# Side-chain recognition between a minibinder and RelE

The target is the bacterial addiction module toxin RelE.

Target sequence: MRIVETPVFSRRVAELLSDDEYRVLQLRLLHSPETGRVIVRTGGARKVRWALPRTGKSRGVRVIYYYAAADGVIYMLAAYAKTEQRDLTSSQKNALRMIIAGFVGLTGLASRLDTVSRANLHA

Starting binder sequence: PSEPLRRFQEEAMEAVRESFKKFGETLERFFKEFGAKSLPEHLRRLVERESEELVEAASEAESVEKLKEKSEEAVERLFFAVWNTEFSQ

In silico complex, binder last:
Amino acid sequence: MRIVETPVFSRRVAELLSDDEYRVLQLRLLHSPETGRVIVRTGGARKVRWALPRTGKSRGVRVIYYYAAADGVIYMLAAYAKTEQRDLTSSQKNALRMIIAGFVGLTGLASRLDTVSRANLHA
Amino acid sequence: PSEPLRRFQEEAMEAVRESFKKFGETLERFFKEFGAKSLPEHLRRLVERESEELVEAASEAESVEKLKEKSEEAVERLFFAVWNTEFSQ
């Protein structure tokens, strides 16, 4: 199981979470990749709400990701604060649907190559 | 190369070509759905280049492990390019 970050996500998560907070999120998703709810009309993008540890207050961060189960990969797509945006726009949902639909075929290539290897190189 | 190795290389090349063809067709369809005439030229060229480079790597591959690493790198580069085209501000 691997995590792959978009450059946009990497920049935003560094602004929103400490390294330790992000590590906890990573471990949660690696253990339970289907924790986030599927966002309708995105082709399978998921949103998880990530509350910071309580110090009497909770700051909401939203993380958008795609779990490519066939390849064991989690694509971290976007992160934003609750105060910046409550819901994705229709344009953003359409863009996610396009990106995910395009990458579904490619996320299975590594598994396809393993199958080809076993068929020809490992009797 | 040995016959099993040659068969591996040929089938891996086909798998790469098929995967990238489907990827390009999917992107083309979605760009047209958003009102574009076709896939932006820089994305079309990148998909073709990544496909050609990975096919060449498959034709020379002696094992699946290095080829898988190259395929994952290609997917990552394509992901960033599409993302930057749609979300770069």

Every structure and effect described here is a computed prediction, and none rests on a binding measurement.

## The binder's first helix

The first candidate has serine in place of the binder's Phe34, whose ring rests against the target's Asn94. Predicted affinity is essentially unchanged. Serine finds no lasting partner, which suggests that the ring adds little in this arrangement. The starting design remains the parent sequence, the best so far and the basis for the next swap.

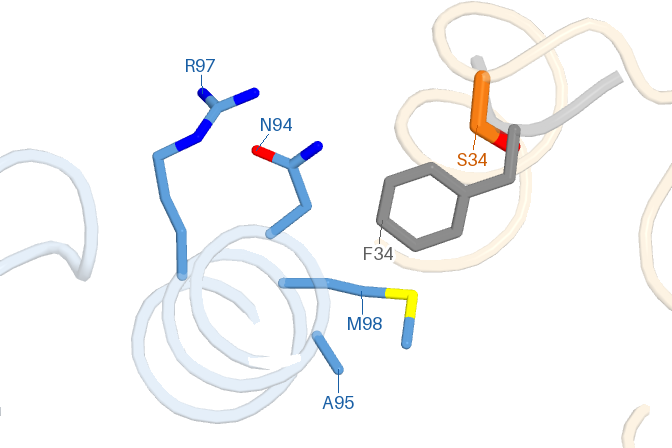
Serine (orange) in place of Phe34 (gray), with the target's Asn94, Ala95, Arg97 and Met98 in blue. Each close-up shows one of several predicted models, with close polar atoms joined by dashes; the text goes by what most predictions agree on, which may be fewer bonds.

Alanine in place of Phe23 comes together with isoleucine in place of Phe80. Phe23 covers the target's Gly102, Phe103 and Leu106, while Phe80 meets its Pro7. The pair is computed to be neutral and is not kept. Of these target partners, alanine retains only Leu106 and isoleucine keeps Pro7. Both swaps may be harmless, or their effects may cancel.

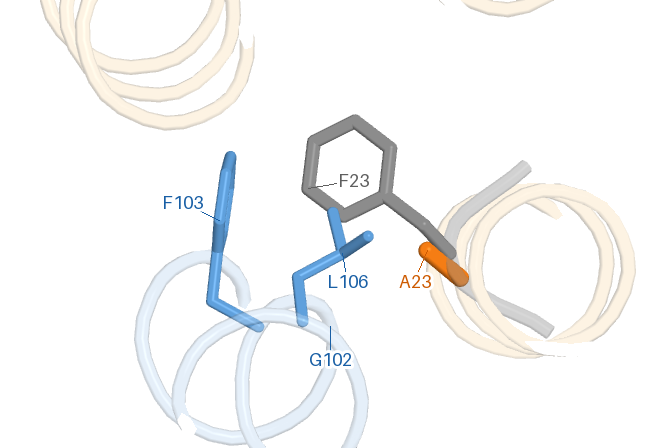
Alanine in place of Phe23, beside the target's Gly102, Phe103 and Leu106.

Serine in place of Phe8 alters a residue that lies against the target's Val116, Ser117 and Leu121. The swap is predicted to diminish binding and is dropped. The complex cannot be modelled reliably, so the new contacts are unknown, but a small polar group is probably a poor cover for this largely nonpolar patch.

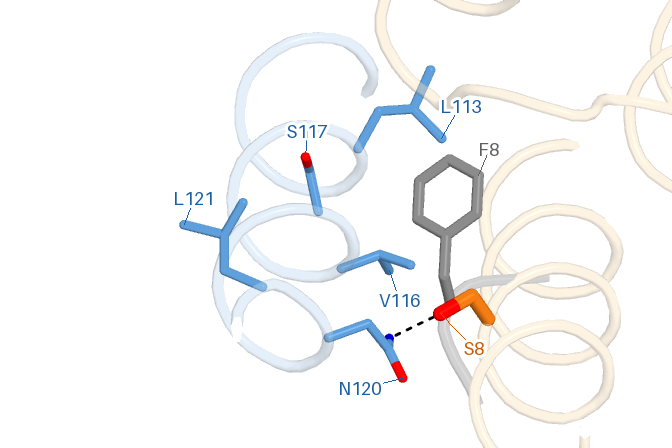
Serine in place of Phe8, with the target's Leu113, Val116, Ser117, Asn120 and Leu121.

## Where the target's helix meets its strands

On the binder's third helix, lysine goes in place of Phe79, which touches the target's Thr6, Leu77, Ile99 and Phe103. Predicted affinity increases, and this candidate becomes the parent sequence. Lysine stays against the target's Phe103, and the binder shifts so that its Thr26 and Phe30 reach the target's Ile99. Lysine can lay its hydrocarbon stem on a ring while leaving its charge exposed, although the gain may owe as much to the repositioning.

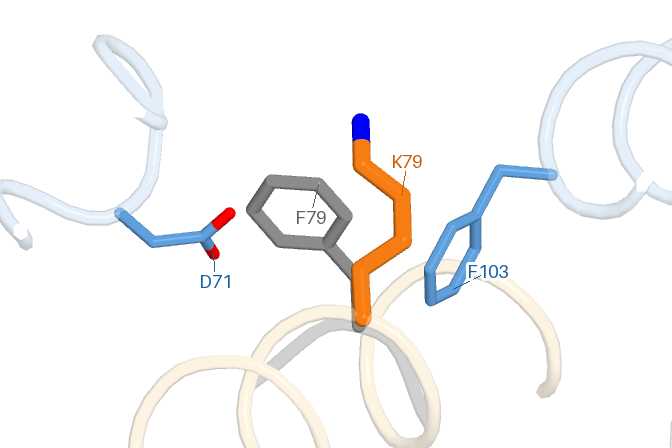
Lysine in place of Phe79 near the target's Asp71 and Phe103, with the old binder laid onto the new pose.

The next candidate carries phenylalanine in place of Glu86, which now forms a salt bridge with the target's Arg2. It is computed to be unfavorable and is set aside. The binder moves again, and the ring finds no stable contact. A charge pair appears to have been given up for little in return.

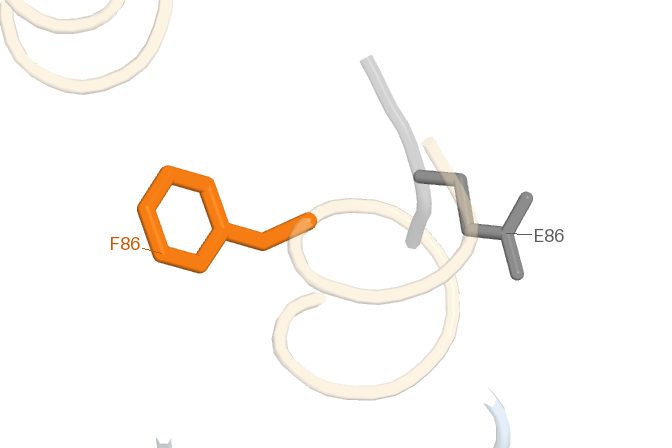
Phenylalanine in place of Glu86, with the old binder overlaid on the new pose and no target residue close enough to draw.

Valine in place of Phe30 shortens a side chain that reaches the target's Leu96 and Ile99. Predicted affinity decreases, so the parent sequence stands. Valine settles against the target's Ala95, Met98 and Ile99 as the binder shifts, and the binder's Glu33 loses its hydrogen bond to the target's Ser91. Leaving Leu96 without the ring's cover may account for the cost.

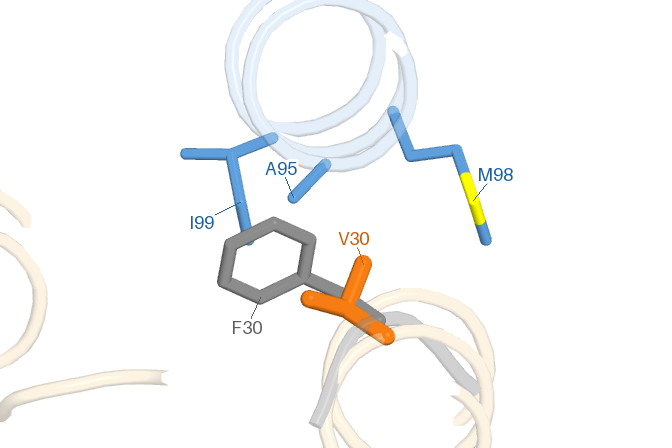
Valine in place of Phe30 by the target's Ala95, Met98 and Ile99, with the old binder superimposed.

## Polar links and the ends of the binder's helices

One candidate combines tyrosine in place of Glu11 with leucine in place of Lys68. Glu11 touches the target's Val116 and hydrogen bonds to its Asn120; Lys68 runs along the target's Ala110 and Leu113 to pair with its Asp114. Together the swaps are predicted to diminish binding, and neither is kept. The nonpolar contacts survive, but both polar links vanish, as does the salt bridge from the binder's Glu18 to the target's Arg112. These losses probably explain the decline, though neither swap can be singled out.

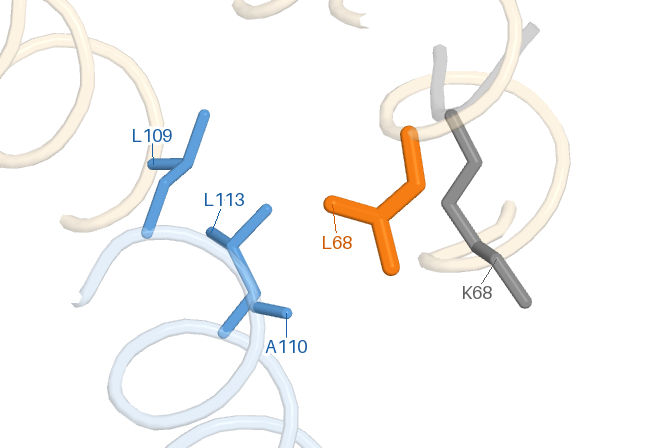
Leucine in place of Lys68 by the target's Leu109, Ala110 and Leu113, with the old binder superimposed.

Isoleucine is tried in place of Phe34, which in the present parent sequence nestles among the target's Thr6, Leu77, Leu88 and Gln92. The swap is computed to be unfavorable and is discarded. In the shifted complex, isoleucine only grazes the target's Ala95. The ring was dispensable in the starting design, but seems to matter once it occupies this pocket.

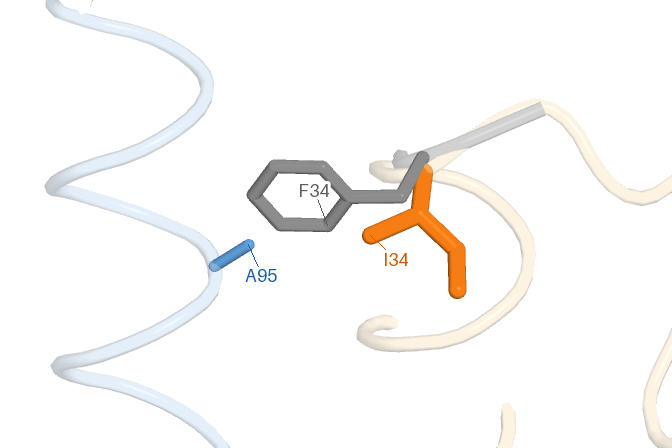
Isoleucine in place of Phe34 near the target's Ala95, with the old binder superimposed.

Phenylalanine in place of Thr85 changes a residue joined to the target's Tyr75 by a backbone hydrogen bond. Predicted affinity holds level, and threonine stays. The ring merely brushes the target's Ile3, while the binder's Gly35 gains a backbone hydrogen bond to the target's Arg11. Small gains and losses may balance.

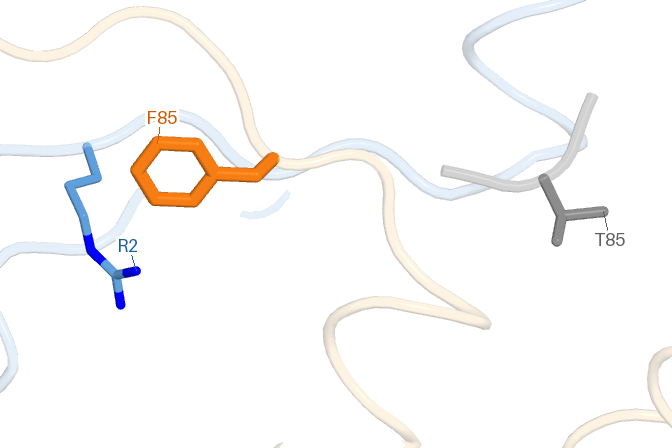
Phenylalanine in place of Thr85 near the target's Arg2, with the old binder superimposed.

Histidine in place of Pro4 accompanies lysine in place of Phe34. The proline skims the target's Asn120 and Leu121, and the phenylalanine sits in the pocket by the target's Leu77 and Leu88. Predicted affinity decreases sharply, and the pair is dropped. The binder shifts, with histidine hydrogen bonding to the backbone of the target's Asn120 and lysine to its Ser91. Such bonds probably cannot repay the lost nonpolar packing, although the share of each swap is unknown.

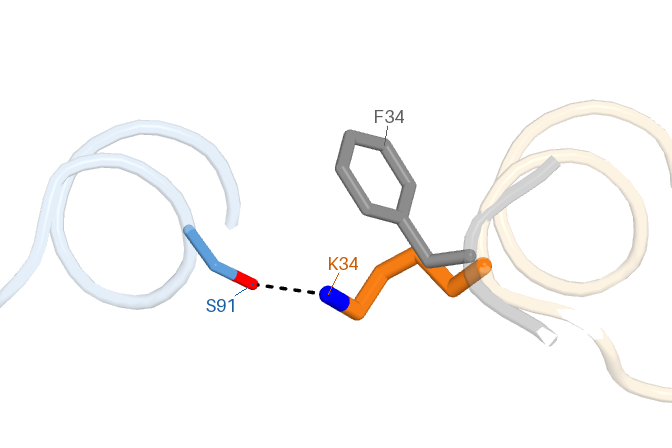
Lysine in place of Phe34 near the target's Ser91, with the old binder superimposed.

Leucine goes in place of Asn84, a hydrogen bond partner of the target's Arg2. This is computed to be strongly unfavorable, and asparagine is retained. Leucine makes no persistent contact with the target. It is similar in size but its side chain cannot hydrogen bond, so the polar amide is probably what counts here.

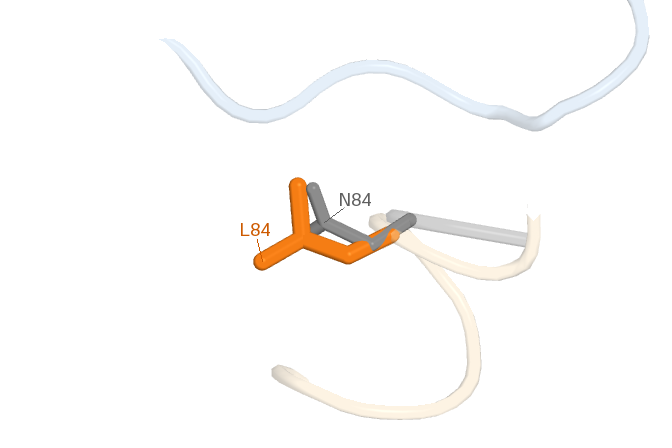
Leucine in place of Asn84, with the old binder superimposed and no target residue near enough to show.

## Around the target's Ile99 and Val4

Alanine in place of Phe30 is paired with phenylalanine in place of Glu86. In the parent sequence, Phe30 contacts the target's Leu96 and Ile99, and Glu86 pairs with its Arg2. The combination is predicted to boost binding, and both swaps are carried forward. The binder resettles with alanine against the target's Ala95, Met98 and Ile99, and the new ring against its Gln92, Ala95, Leu96 and Ile99. Because Phe86 alone was unfavorable, the swaps appear to cooperate: shrinking residue 30 may free a surface that a ring from the other helix can then cover.

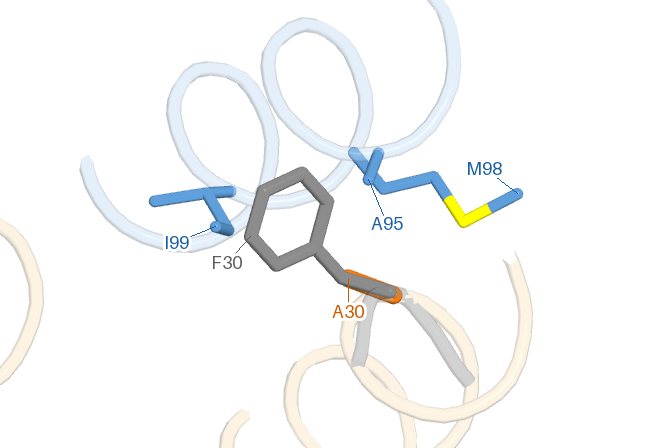
Alanine in place of Phe30 by the target's Ala95, Met98 and Ile99, with the old binder superimposed.

The following candidate has asparagine in place of Pro4, at the fringe of the target's Asn120 and Leu121, and methionine in place of Ala30, which faces its Ala95, Met98 and Ile99. Predicted affinity decreases steeply, and neither swap is adopted. Both residues keep their neighbors, but the binder shifts and loses hydrogen bonds to the target's Asn94 and Arg112. Crowding by methionine is a plausible cause, though this pair does not isolate it.

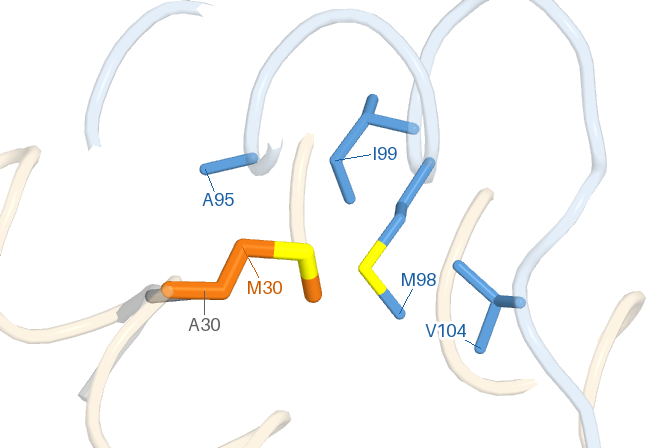
Methionine in place of Ala30 by the target's Ala95, Met98, Ile99 and Val104, with the old binder superimposed.

Isoleucine in place of Phe80 now appears alone, replacing a ring that lies on the target's Val4 and Pro7. It is computed to be strongly favorable and joins the parent sequence. Isoleucine keeps the contact with Val4, and the binder's Asn84 gains one with the target's Val8. A more compact side chain may let the helix sit closer, though the contacts hardly explain so large a gain. The earlier neutral result with this swap involved a different parent sequence and the loss of the binder's Phe23.

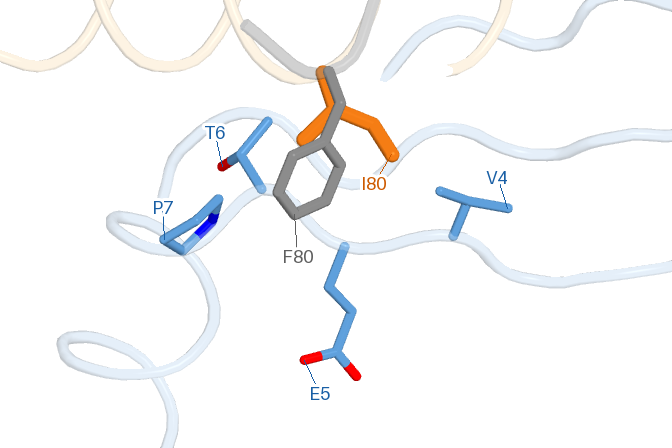
Isoleucine in place of Phe80, with the target's Val4, Glu5, Thr6 and Pro7.

## Along the target's helical face

Leucine in place of Phe8 revisits the ring that covers the target's Val116, Ser117 and Leu121. Predicted affinity scarcely moves, and phenylalanine stays. Leucine leans on the target's Ser117 and Asn120. Set beside the result for serine, this suggests that the position needs nonpolar bulk but not necessarily an aromatic ring.

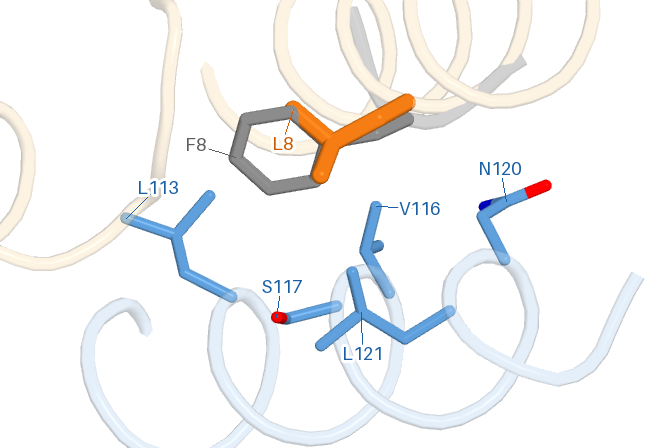
Leucine in place of Phe8, with the target's Leu113, Val116, Ser117, Asn120 and Leu121.

Aspartate in place of Glu18 shortens the side chain that pairs with the target's Arg112. The swap is computed to be neutral and is not taken up. The salt bridge persists, presumably because the flexible arginine accommodates the shorter reach.

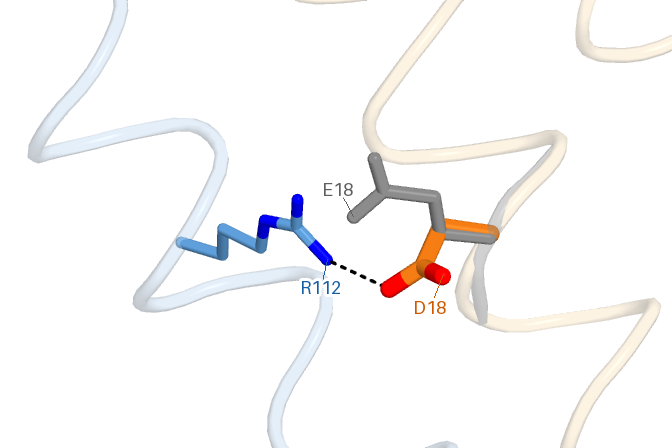
Aspartate in place of Glu18, beside the target's Arg112.

Tryptophan goes in place of Ala30, whose methyl group meets the target's Ala95, Met98 and Ile99. It is predicted to diminish binding greatly, and alanine remains. Of those partners tryptophan touches only Met98, and the binder's Glu33 loses its hold on the target's Ser91 and Asn94. With the binder's Phe86 also reaching this surface, there is probably no room for another large ring.

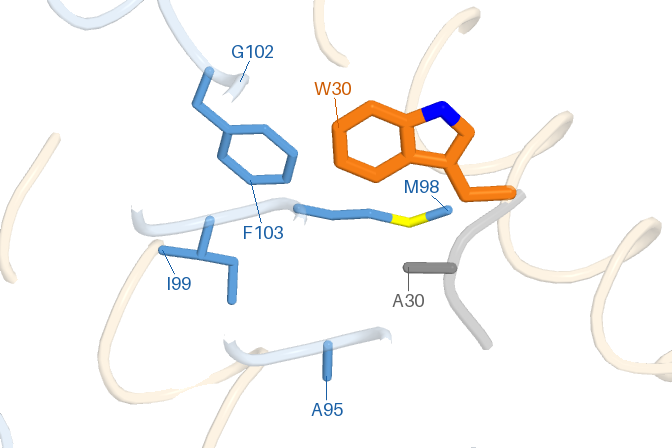
Tryptophan in place of Ala30, with the target's Ala95, Met98, Ile99, Gly102 and Phe103.

Serine is placed at the binder's Glu11, which contacts the target's Val116 and hydrogen bonds to its Asn120. Predicted binding is about the same, and the parent sequence is unchanged. Serine keeps the Val116 contact without the hydrogen bond. That bond therefore looks dispensable, hinting that the earlier cost of Tyr11 with Leu68 came from tyrosine's bulk or from losing the lysine.

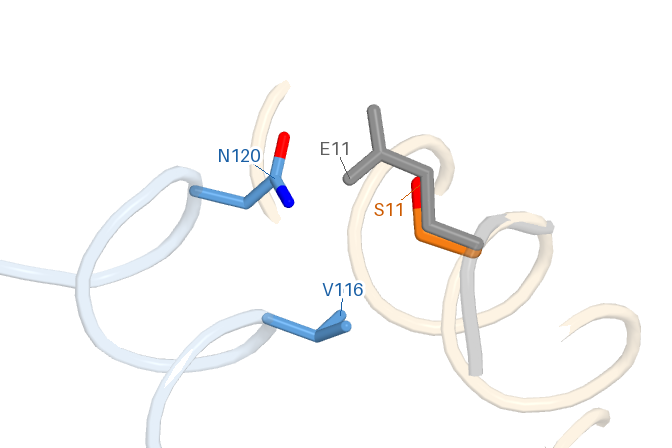
Serine in place of Glu11, beside the target's Val116 and Asn120.

Isoleucine in place of Glu72 changes a residue in only glancing contact with the target's Ala110. The computed effect is negligible, and glutamate is kept. Isoleucine has no consistent partner, so this position seems to lie at the margin of the interface.

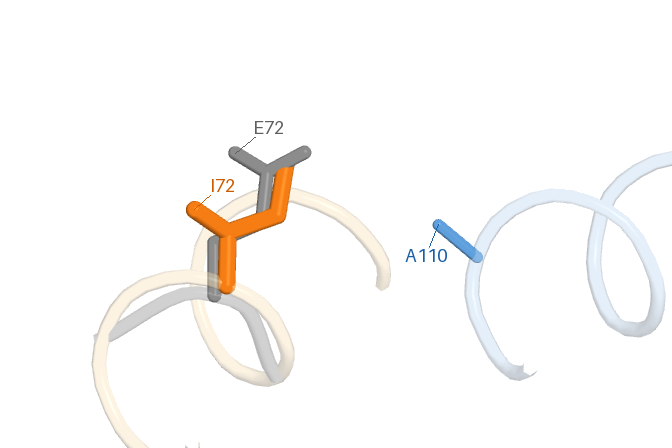
Isoleucine in place of Glu72, near the target's Ala110.

## The interface as a whole

The best design carries Ala30, Lys79, Ile80 and Phe86. Its predicted affinity is far higher than that of the starting design, and its interface is modelled with confidence.

Final binder sequence: PSEPLRRFQEEAMEAVRESFKKFGETLERAFKEFGAKSLPEHLRRLVERESEELVEAASEAESVEKLKEKSEEAVERLKIAVWNTFFSQ

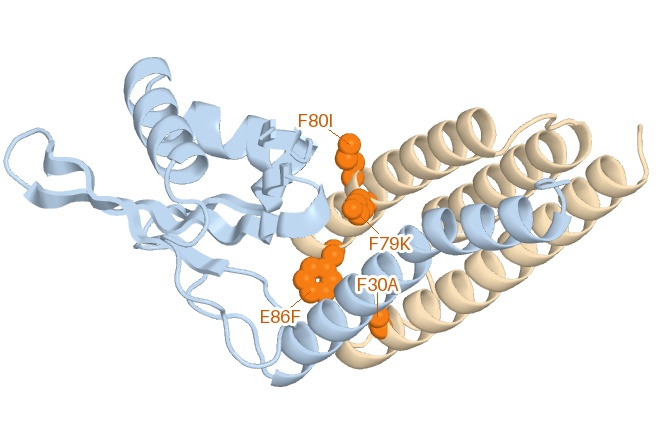
The whole final complex, with the target pale blue, the binder pale orange and the side chains that differ from the start as orange spheres.

The predictions favor a binder that lays nonpolar side chains along RelE's helical face and the adjoining strands. Binder position 8 suits a large hydrophobic residue, either phenylalanine or leucine, and the binder's Phe23 covers the target's Gly102, Phe103 and Leu106. A small residue at position 30 works together with a ring at 86 around the target's Ile99, while isoleucine at 80 fits against its Val4. The binder's Trp83 and Phe87 lie on the strands in the model, though neither was varied.

Selected polar residues complete the interface. In the final model, the binder's Lys79 forms a salt bridge with the target's Asp71 and a hydrogen bond with its Tyr75, and the binder's Asn84 bonds to the backbone of the target's Val8. Either acidic residue at position 18 serves the target's Arg112, and lysine at 68 is probably worth keeping opposite its Asp114. Binder positions 11, 72 and 85 tolerate the single swaps tried.

The predictions argue against serine at 8, leucine at 84 and bulk at both 30 and 86. They also disfavor replacing the binder's Phe34 when it fills a pocket. Because the binder shifts on this surface, each swap is best judged in the sequence that will carry it.